The target is a DNA polymerase beta domain protein region from Halobacteria: MFQAPVRAFVHRVRESVEEADAIEGLVGIVVFGSVARGTADRGSDIDLFVVVDGDRTTARRLVTDVVGDLRGQRFDGDRFDFEPYVESAASAKRAREKLQEVFEEGLTVYGDDQLQSIRKAVFADE

The starting design is an 85-residue minibinder: QLPISIRLYEFGILFETKDENGNIVYYLYYFDENGLGVVKKSSDPNGDWSPLTDEEFDRFAKIASKNAAKLAALQLALLKKKKKQ

Predicted starting complex, target first:
Amino acid sequence: MFQAPVRAFVHRVRESVEEADAIEGLVGIVVFGSVARGTADRGSDIDLFVVVDGDRTTARRLVTDVVGDLRGQRFDGDRFDFEPYVESAASAKRAREKLQEVFEEGLTVYGDDQLQSIRKAVFADE
Amino acid sequence: QLPISIRLYEFGILFETKDENGNIVYYLYYFDENGLGVVKKSSDPNGDWSPLTDEEFDRFAKIASKNAAKLAALQLALLKKKKKQ
Repeated sequence: MFQAPVRAFVHRVRESVEEADAIEGLVGIVVFGSVARGTADRGSDIDLFVVVDGDRTTARRLVTDVVGDLRGQRFDGDRFDFEPYVESAASAKRAREKLQEVFEEGLTVYGDDQLQSIRKAVFADE
Repeated sequence: QLPISIRLYEFGILFETKDENGNIVYYLYYFDENGLGVVKKSSDPNGDWSPLTDEEFDRFAKIASKNAAKLAALQLALLKKKKKQ
């Protein structure tokens, strides 16, 4: 149920980031919440955490546009609500509590080495 | 169900689990050429890999979520291998 919309989200965000001058790259995308836990149903939002290397405000705008487009699409006859959370690599430390929640249950669906460094930093005093 | 094992295998992470009927099911989780996380299933890790149904994906997701720290460590190991090539 959720595989196709998550795949589309990742592809669209990756494309948008590659085209944006203010963003050096896409660091990672992690699915969390009920979809990651395997407990989601038809009414559940798709919770997605996005980390970029670059301007957070630009990244949030690009992701908002992607979500707007995807909400108009059907995936095997269904439509989906996306709930994105967007941070830069630089701002991720300020979202430490949220990122701990995300990394404790989330499924990484896109990621490079920098994402694993952020994971490590988020849990550093544990 | 709880996995029997989670380990590195070829280009991904192999989950050895049991399905609802007690049969062994393998999930291979990997990042494709575009960096997208993909999961496939098989009854034989040396055989053909096929897509998951929605129910199978929910089952995989529960296992992966409960093992997120181990999965993250294995994913880092895969990324390091990829960069050395």

Binder strands 3 and 4 lie against the target's strand L107 to Y110, with hydrogen bonds from Y29 to the backbone of target T108 and from G37 to that of target V109. The binder's long helix 1 runs from target M1 and Q3, past G38 and E105, to D113 and R119. All structures here are computed rather than measured, and each effect reflects how a structure prediction rates the interface. Each mutant is made from, and compared with, the best design so far, called the incumbent.

## Lysine at 35

Q: What does G35->K do in binder strand 4?

A: It is predicted to boost binding, and the mutant becomes the incumbent. Glycine only grazes target V109 to G111. Lysine lies against target Y110 and D112, makes a backbone hydrogen bond with G111 and forms a salt bridge with D112. Its long, positively tipped side chain seems well matched to this acidic loop.

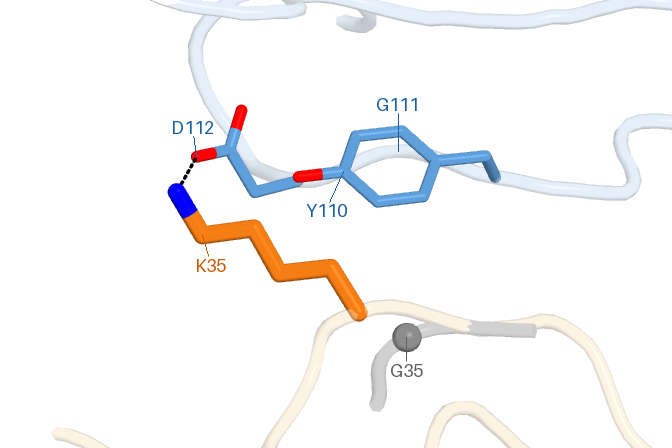
G35->K beside target Y110, G111 and D112, with the old side chain in gray, the new one in orange and target residues in blue. Dashes in these pictures mark polar contacts in a single prediction; the text counts only contacts that most of the models share.

## Glutamine at 35

Q: How does the binder fare with K35->Q?

A: It scores far below the incumbent. Glutamine touches and hydrogen-bonds to target Y110, but the D112 salt bridge and the G111 backbone bond are gone, as are some contacts elsewhere. A neutral polar tip appears to be a poor substitute for the charge.

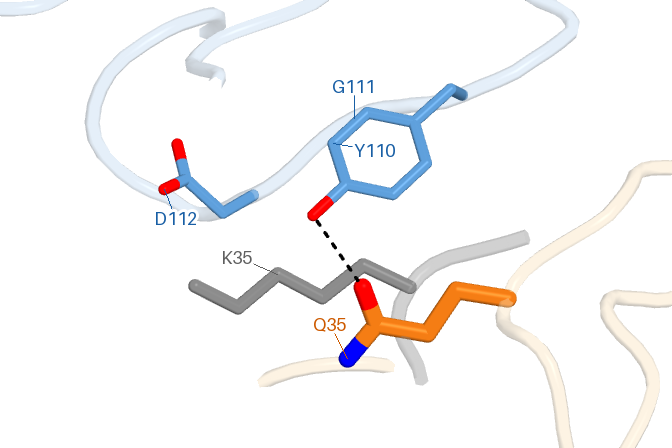
K35->Q with target Y110, G111 and D112.

## Methionine at 35

Q: What about K35->M?

A: This mutant is a much poorer predicted binder, and the model cannot place it reliably. Methionine has much of lysine's length but cannot pair with target D112. Charge may be only part of the story, since the starting glycine lacks it too and trails lysine by less. K35 stays.

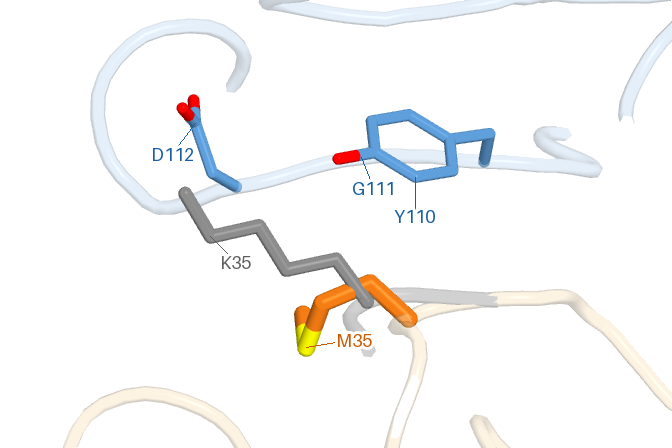
K35->M near target Y110, G111 and D112.

## Aspartate at 37

Q: What follows from G37->D, also in binder strand 4?

A: The replacement is predicted to diminish binding sharply. Glycine makes a backbone-to-backbone hydrogen bond with target V109, whereas the mutant has no dependable docked structure. Where backbones approach so closely, there is probably little room for a charged side chain.

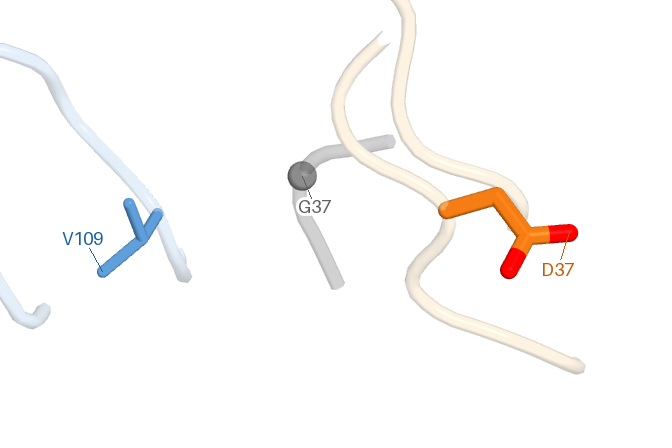
G37->D beside target V109, with the mutant laid onto the earlier design's pose.

## Glutamate at 62

Q: How does the charge reversal K62->E in binder helix 1 turn out?

A: It scores below the incumbent. Lysine rests against target R37 and G38. Glutamate keeps the R37 contact and adds a backbone bond with target A36, but leaves G38. Although acid and arginine are neighbors, no salt bridge forms, so the reversal seems to gain little for what it gives up.

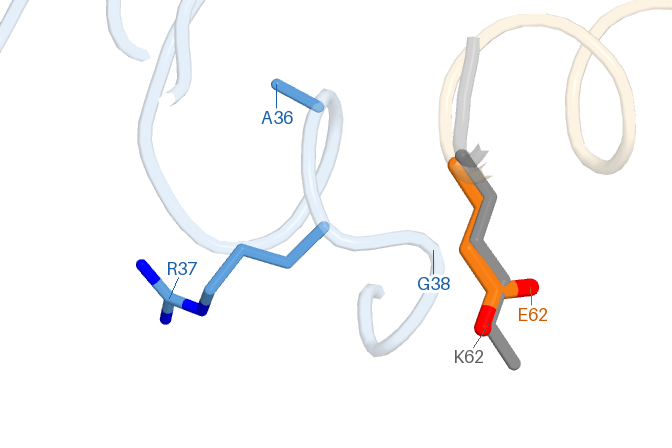
K62->E with target A36, R37 and G38.

## Positions 65 and 75

Q: What happens when S65->Y and Q75->E enter binder helix 1 together?

A: The mutant is a better predicted binder and takes over as incumbent. Serine touches target A36 and hydrogen-bonds to the backbone of E105, while tyrosine lays its broad ring against target R37 and E105. At binder position 75, a hydrogen bond to target Q116 gives way to a salt bridge with R119. Wider packing and charge pairing could each help, and this mutant cannot separate them.

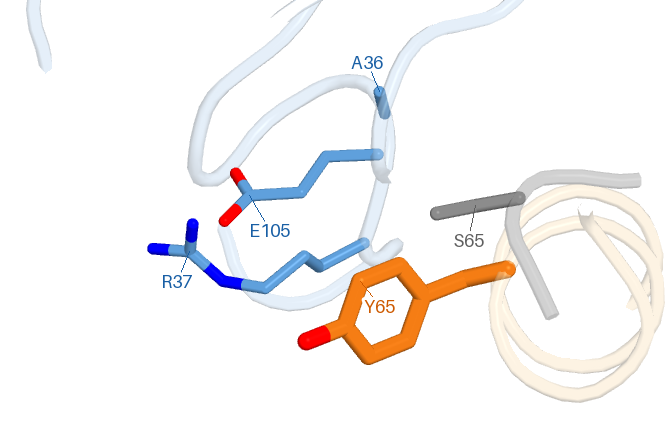
S65->Y with target A36, R37 and E105.

## Tyrosine at 57

Q: What is the effect of F57->Y in binder helix 1?

A: It is predicted to diminish binding. Both rings sit against target Q3 and L107, though binder F31 loses touch with target G111 in the mutant. The contacts explain little. Perhaps the added hydroxyl, which gains no hydrogen bond to the target, is costly to bury beside a leucine.

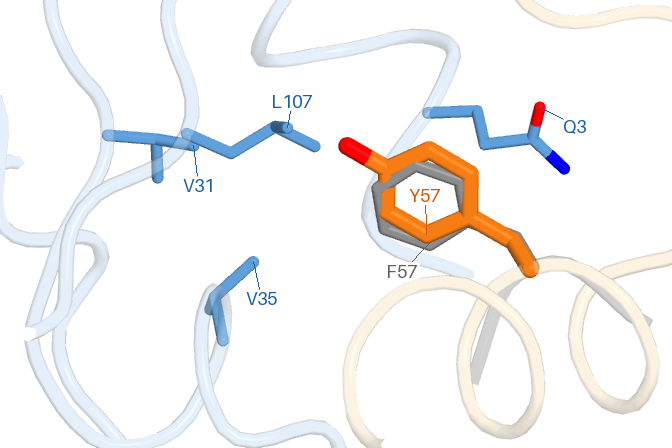
F57->Y among target Q3, V31, V35 and L107.

## Positions 35 and 68

Q: How does the binder respond to K35->T with A68->R?

A: It scores far below the incumbent. Threonine still touches target Y110 and G111 but loses the G111 backbone bond and the D112 salt bridge. In helix 1, arginine meets target E104 and bonds to its backbone, where alanine hardly reaches. The earlier mutants make the missing lysine a likely cause, though the arginine may contribute.

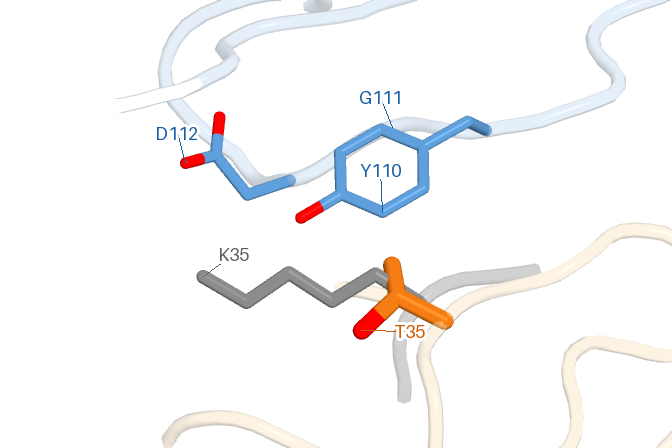
K35->T with target Y110, G111 and D112.

## Leucine at 75

Q: What does E75->L do to the binder?

A: It makes a much poorer predicted binder, with no trustworthy placement on the target. Glutamate forms a salt bridge with target R119, which leucine cannot do. This suggests that the helix benefits from a polar link here.

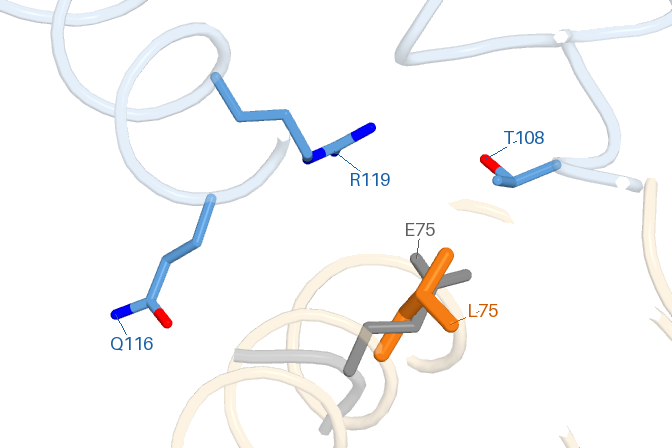
E75->L near target T108, Q116 and R119.

## Positions 34 and 76

Q: What comes of pairing N34->E with L76->E in the binder?

A: The pair is predicted to boost binding and is carried forward. In the loop before strand 4, asparagine only brushes target R14 and Y110, whereas glutamate forms a salt bridge with R14. On helix 1, leucine leans against target Q116 and K120, and glutamate keeps the Q116 contact while pairing with the charge of K120. Both acids find basic partners, a plausible source of the gain, but neither is tested alone.

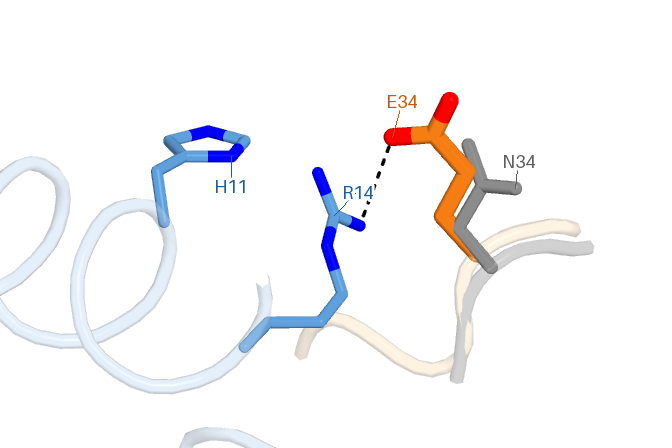
N34->E with target H11 and R14.

## Positions 31 and 52

Q: How do the binder replacements F31->W and L52->I fare together?

A: They score far below the incumbent. In strand 3, tryptophan keeps phenylalanine's contact with target T108 and adds a bond to its backbone, but loses G111. Isoleucine, in a loop, preserves leucine's backbone bond to target Q3. Elsewhere, binder E75 leaves target T108 and binder L36 leaves target H11. The larger ring may disturb its neighbors, though the isoleucine could also be responsible.

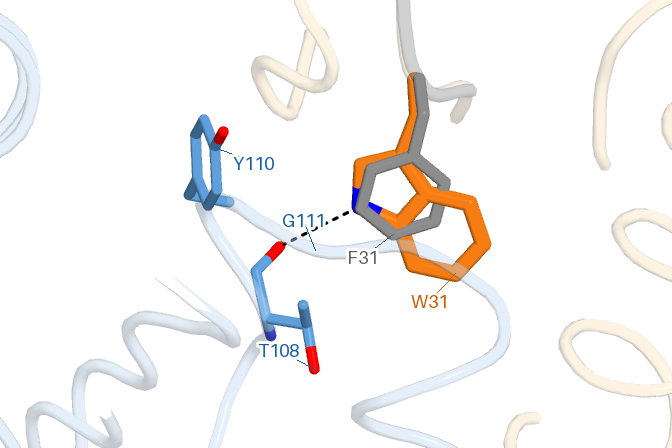
F31->W with target T108, Y110 and G111.

## Glutamate at 54

Q: What does lengthening an acid in binder helix 1, D54->E, do?

A: The result is a poorer predicted binder. Aspartate hydrogen-bonds to target Q3 and the backbone of M1. Glutamate bonds along the target backbone from M1 to A4, yet binder D58 loses target G38 and binder E75 loses its bond to target Q116. The longer side chain may shift the helix, buying local bonds at the expense of distant ones.

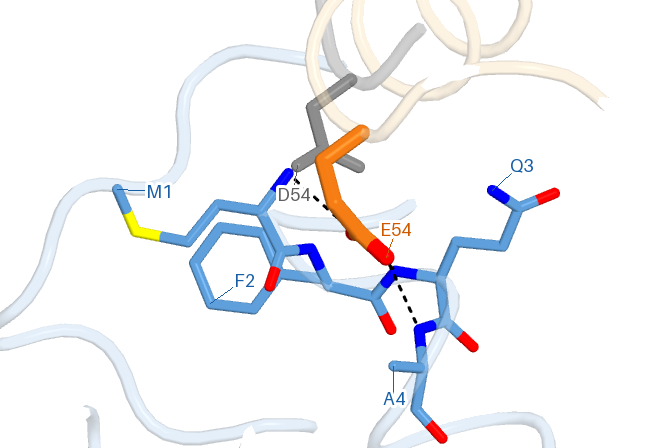
D54->E with target M1, F2, Q3 and A4.

## Alanine at 84

Q: How does K84->A, near the binder's C-terminus, compare?

A: It scores above the incumbent and replaces it. Neither lysine nor alanine holds a steady contact with the target. Binder L79 gains target D112, while binder F31, E75 and E76 each lose some packing, so the contacts do not explain the gain. Alanine may steady the helix or ease repulsion in this lysine-rich tail.

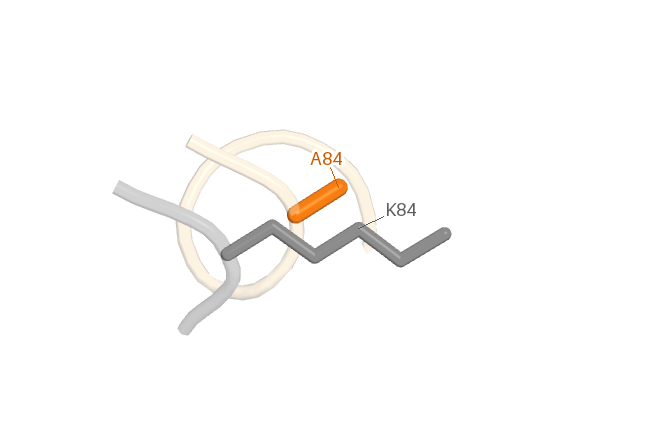
K84->A, with no target residue close enough to be drawn.

## Positions 58 and 61

Q: What happens with D58->Y and A61->W in binder helix 1?

A: Together they are predicted to diminish binding greatly, and the model finds no convincing arrangement for the complex. In the incumbent, aspartate rests on target G38 and alanine skims target V35 to G38. Large rings probably crowd this stretch, though either one might be the cause.

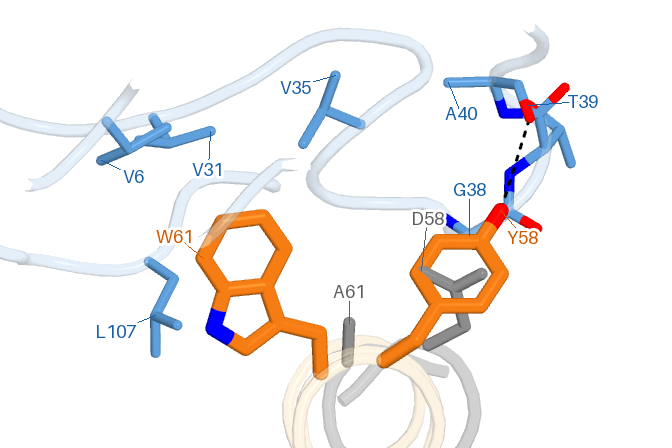
A61->W and D58->Y with target V6, V31, V35, G38, T39, A40 and L107.

## Serines at 65 and 68

Q: How does the binder do with Y65->S and A68->S?

A: It is a far poorer predicted binder. The serines hydrogen-bond to the backbones of target E105 and E104, respectively, but the tyrosine's packing against target R37 and E105 disappears. Binder E75 also loses its bond to target T108. Small polar groups may not make up for the ring, although the change at 68 clouds that reading.

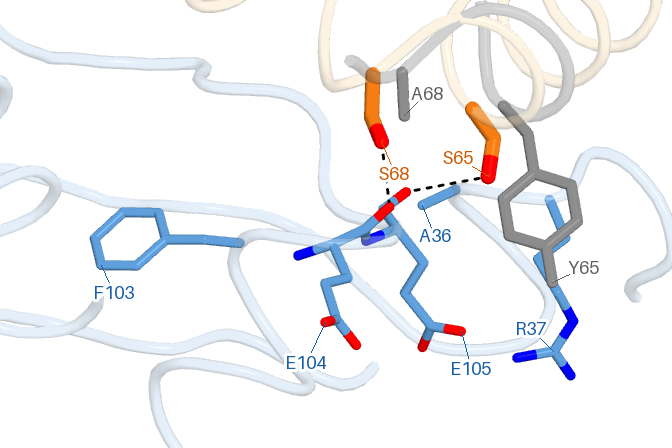
Y65->S and A68->S with target A36, R37, F103, E104 and E105.

## Leucine at 75 in a new setting

Q: What does E75->L do now that the binder carries E34, E76 and A84?

A: The mutant scores below the incumbent, though the drop is smaller than before. In this incumbent, glutamate hydrogen-bonds to target T108 and Q116. Leucine gives up those bonds and simply lies against target R119, while binder L79 and K83 lose packing with target D112 and D113. Both settings point to a preference for a polar side chain, whose partners can vary.

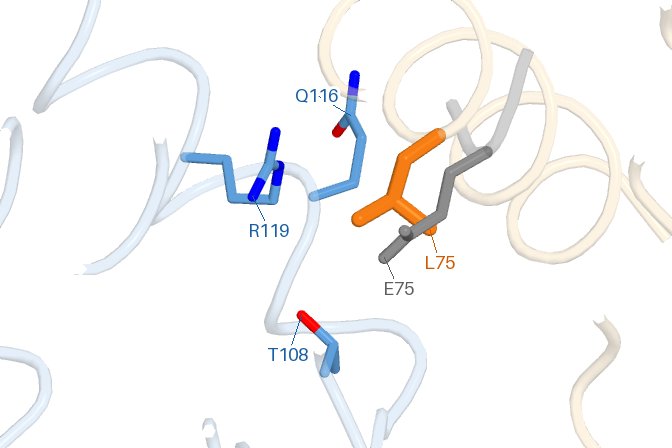
E75->L with target T108, Q116 and R119.

## The resulting design

The best design overall carries N34->E, G35->K, S65->Y, Q75->E, L76->E and K84->A. It is a far better predicted binder than the start, and its interface is modelled with confidence.

Its sequence is: QLPISIRLYEFGILFETKDENGNIVYYLYYFDEEKLGVVKKSSDPNGDWSPLTDEEFDRFAKIAYKNAAKLAALEEALLKKKKAQ

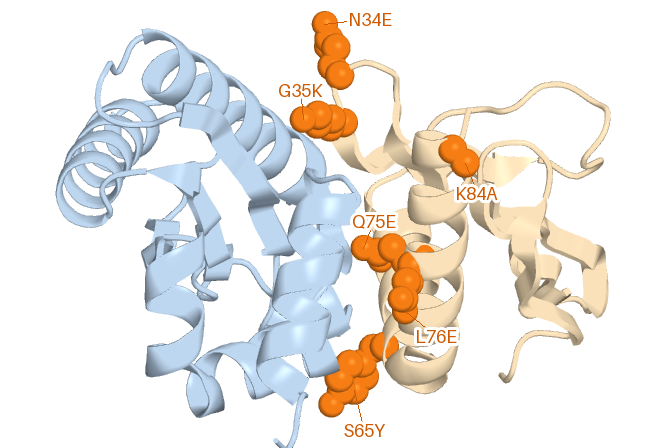
The whole final complex, with the target in pale blue, the binder in pale orange and side chains that differ from the start as orange spheres.

## What this target wants

The predictions favor a close fit along target L107 to V109, made by binder Y29, F31, G37, F57 and F60. Glycine is preferred to aspartate at 37, and phenylalanine to tyrosine at 57.

Around that core, they favor complementary charges. The clearest case is binder K35 facing target D112, with binder K83 similarly paired to target D113. Binder E34 and E76, favored as a pair, meet target R14 and K120. Binder position 75 does better with glutamate than leucine, near target T108, Q116 and R119.

Along the rest of helix 1, the predictions favor the short acid D54 at target M1 and Q3, K62 beside target G38, and alanine at 84. Y65 against target R37 and E105 also looks useful, though it is never changed alone.

They argue against neutral replacements for K35, added bulk at binder 58 and 61 together, and the combination of W31 and I52. New hydrogen bonds alone are a poor guide, since several mutants gain them and still score below the incumbent.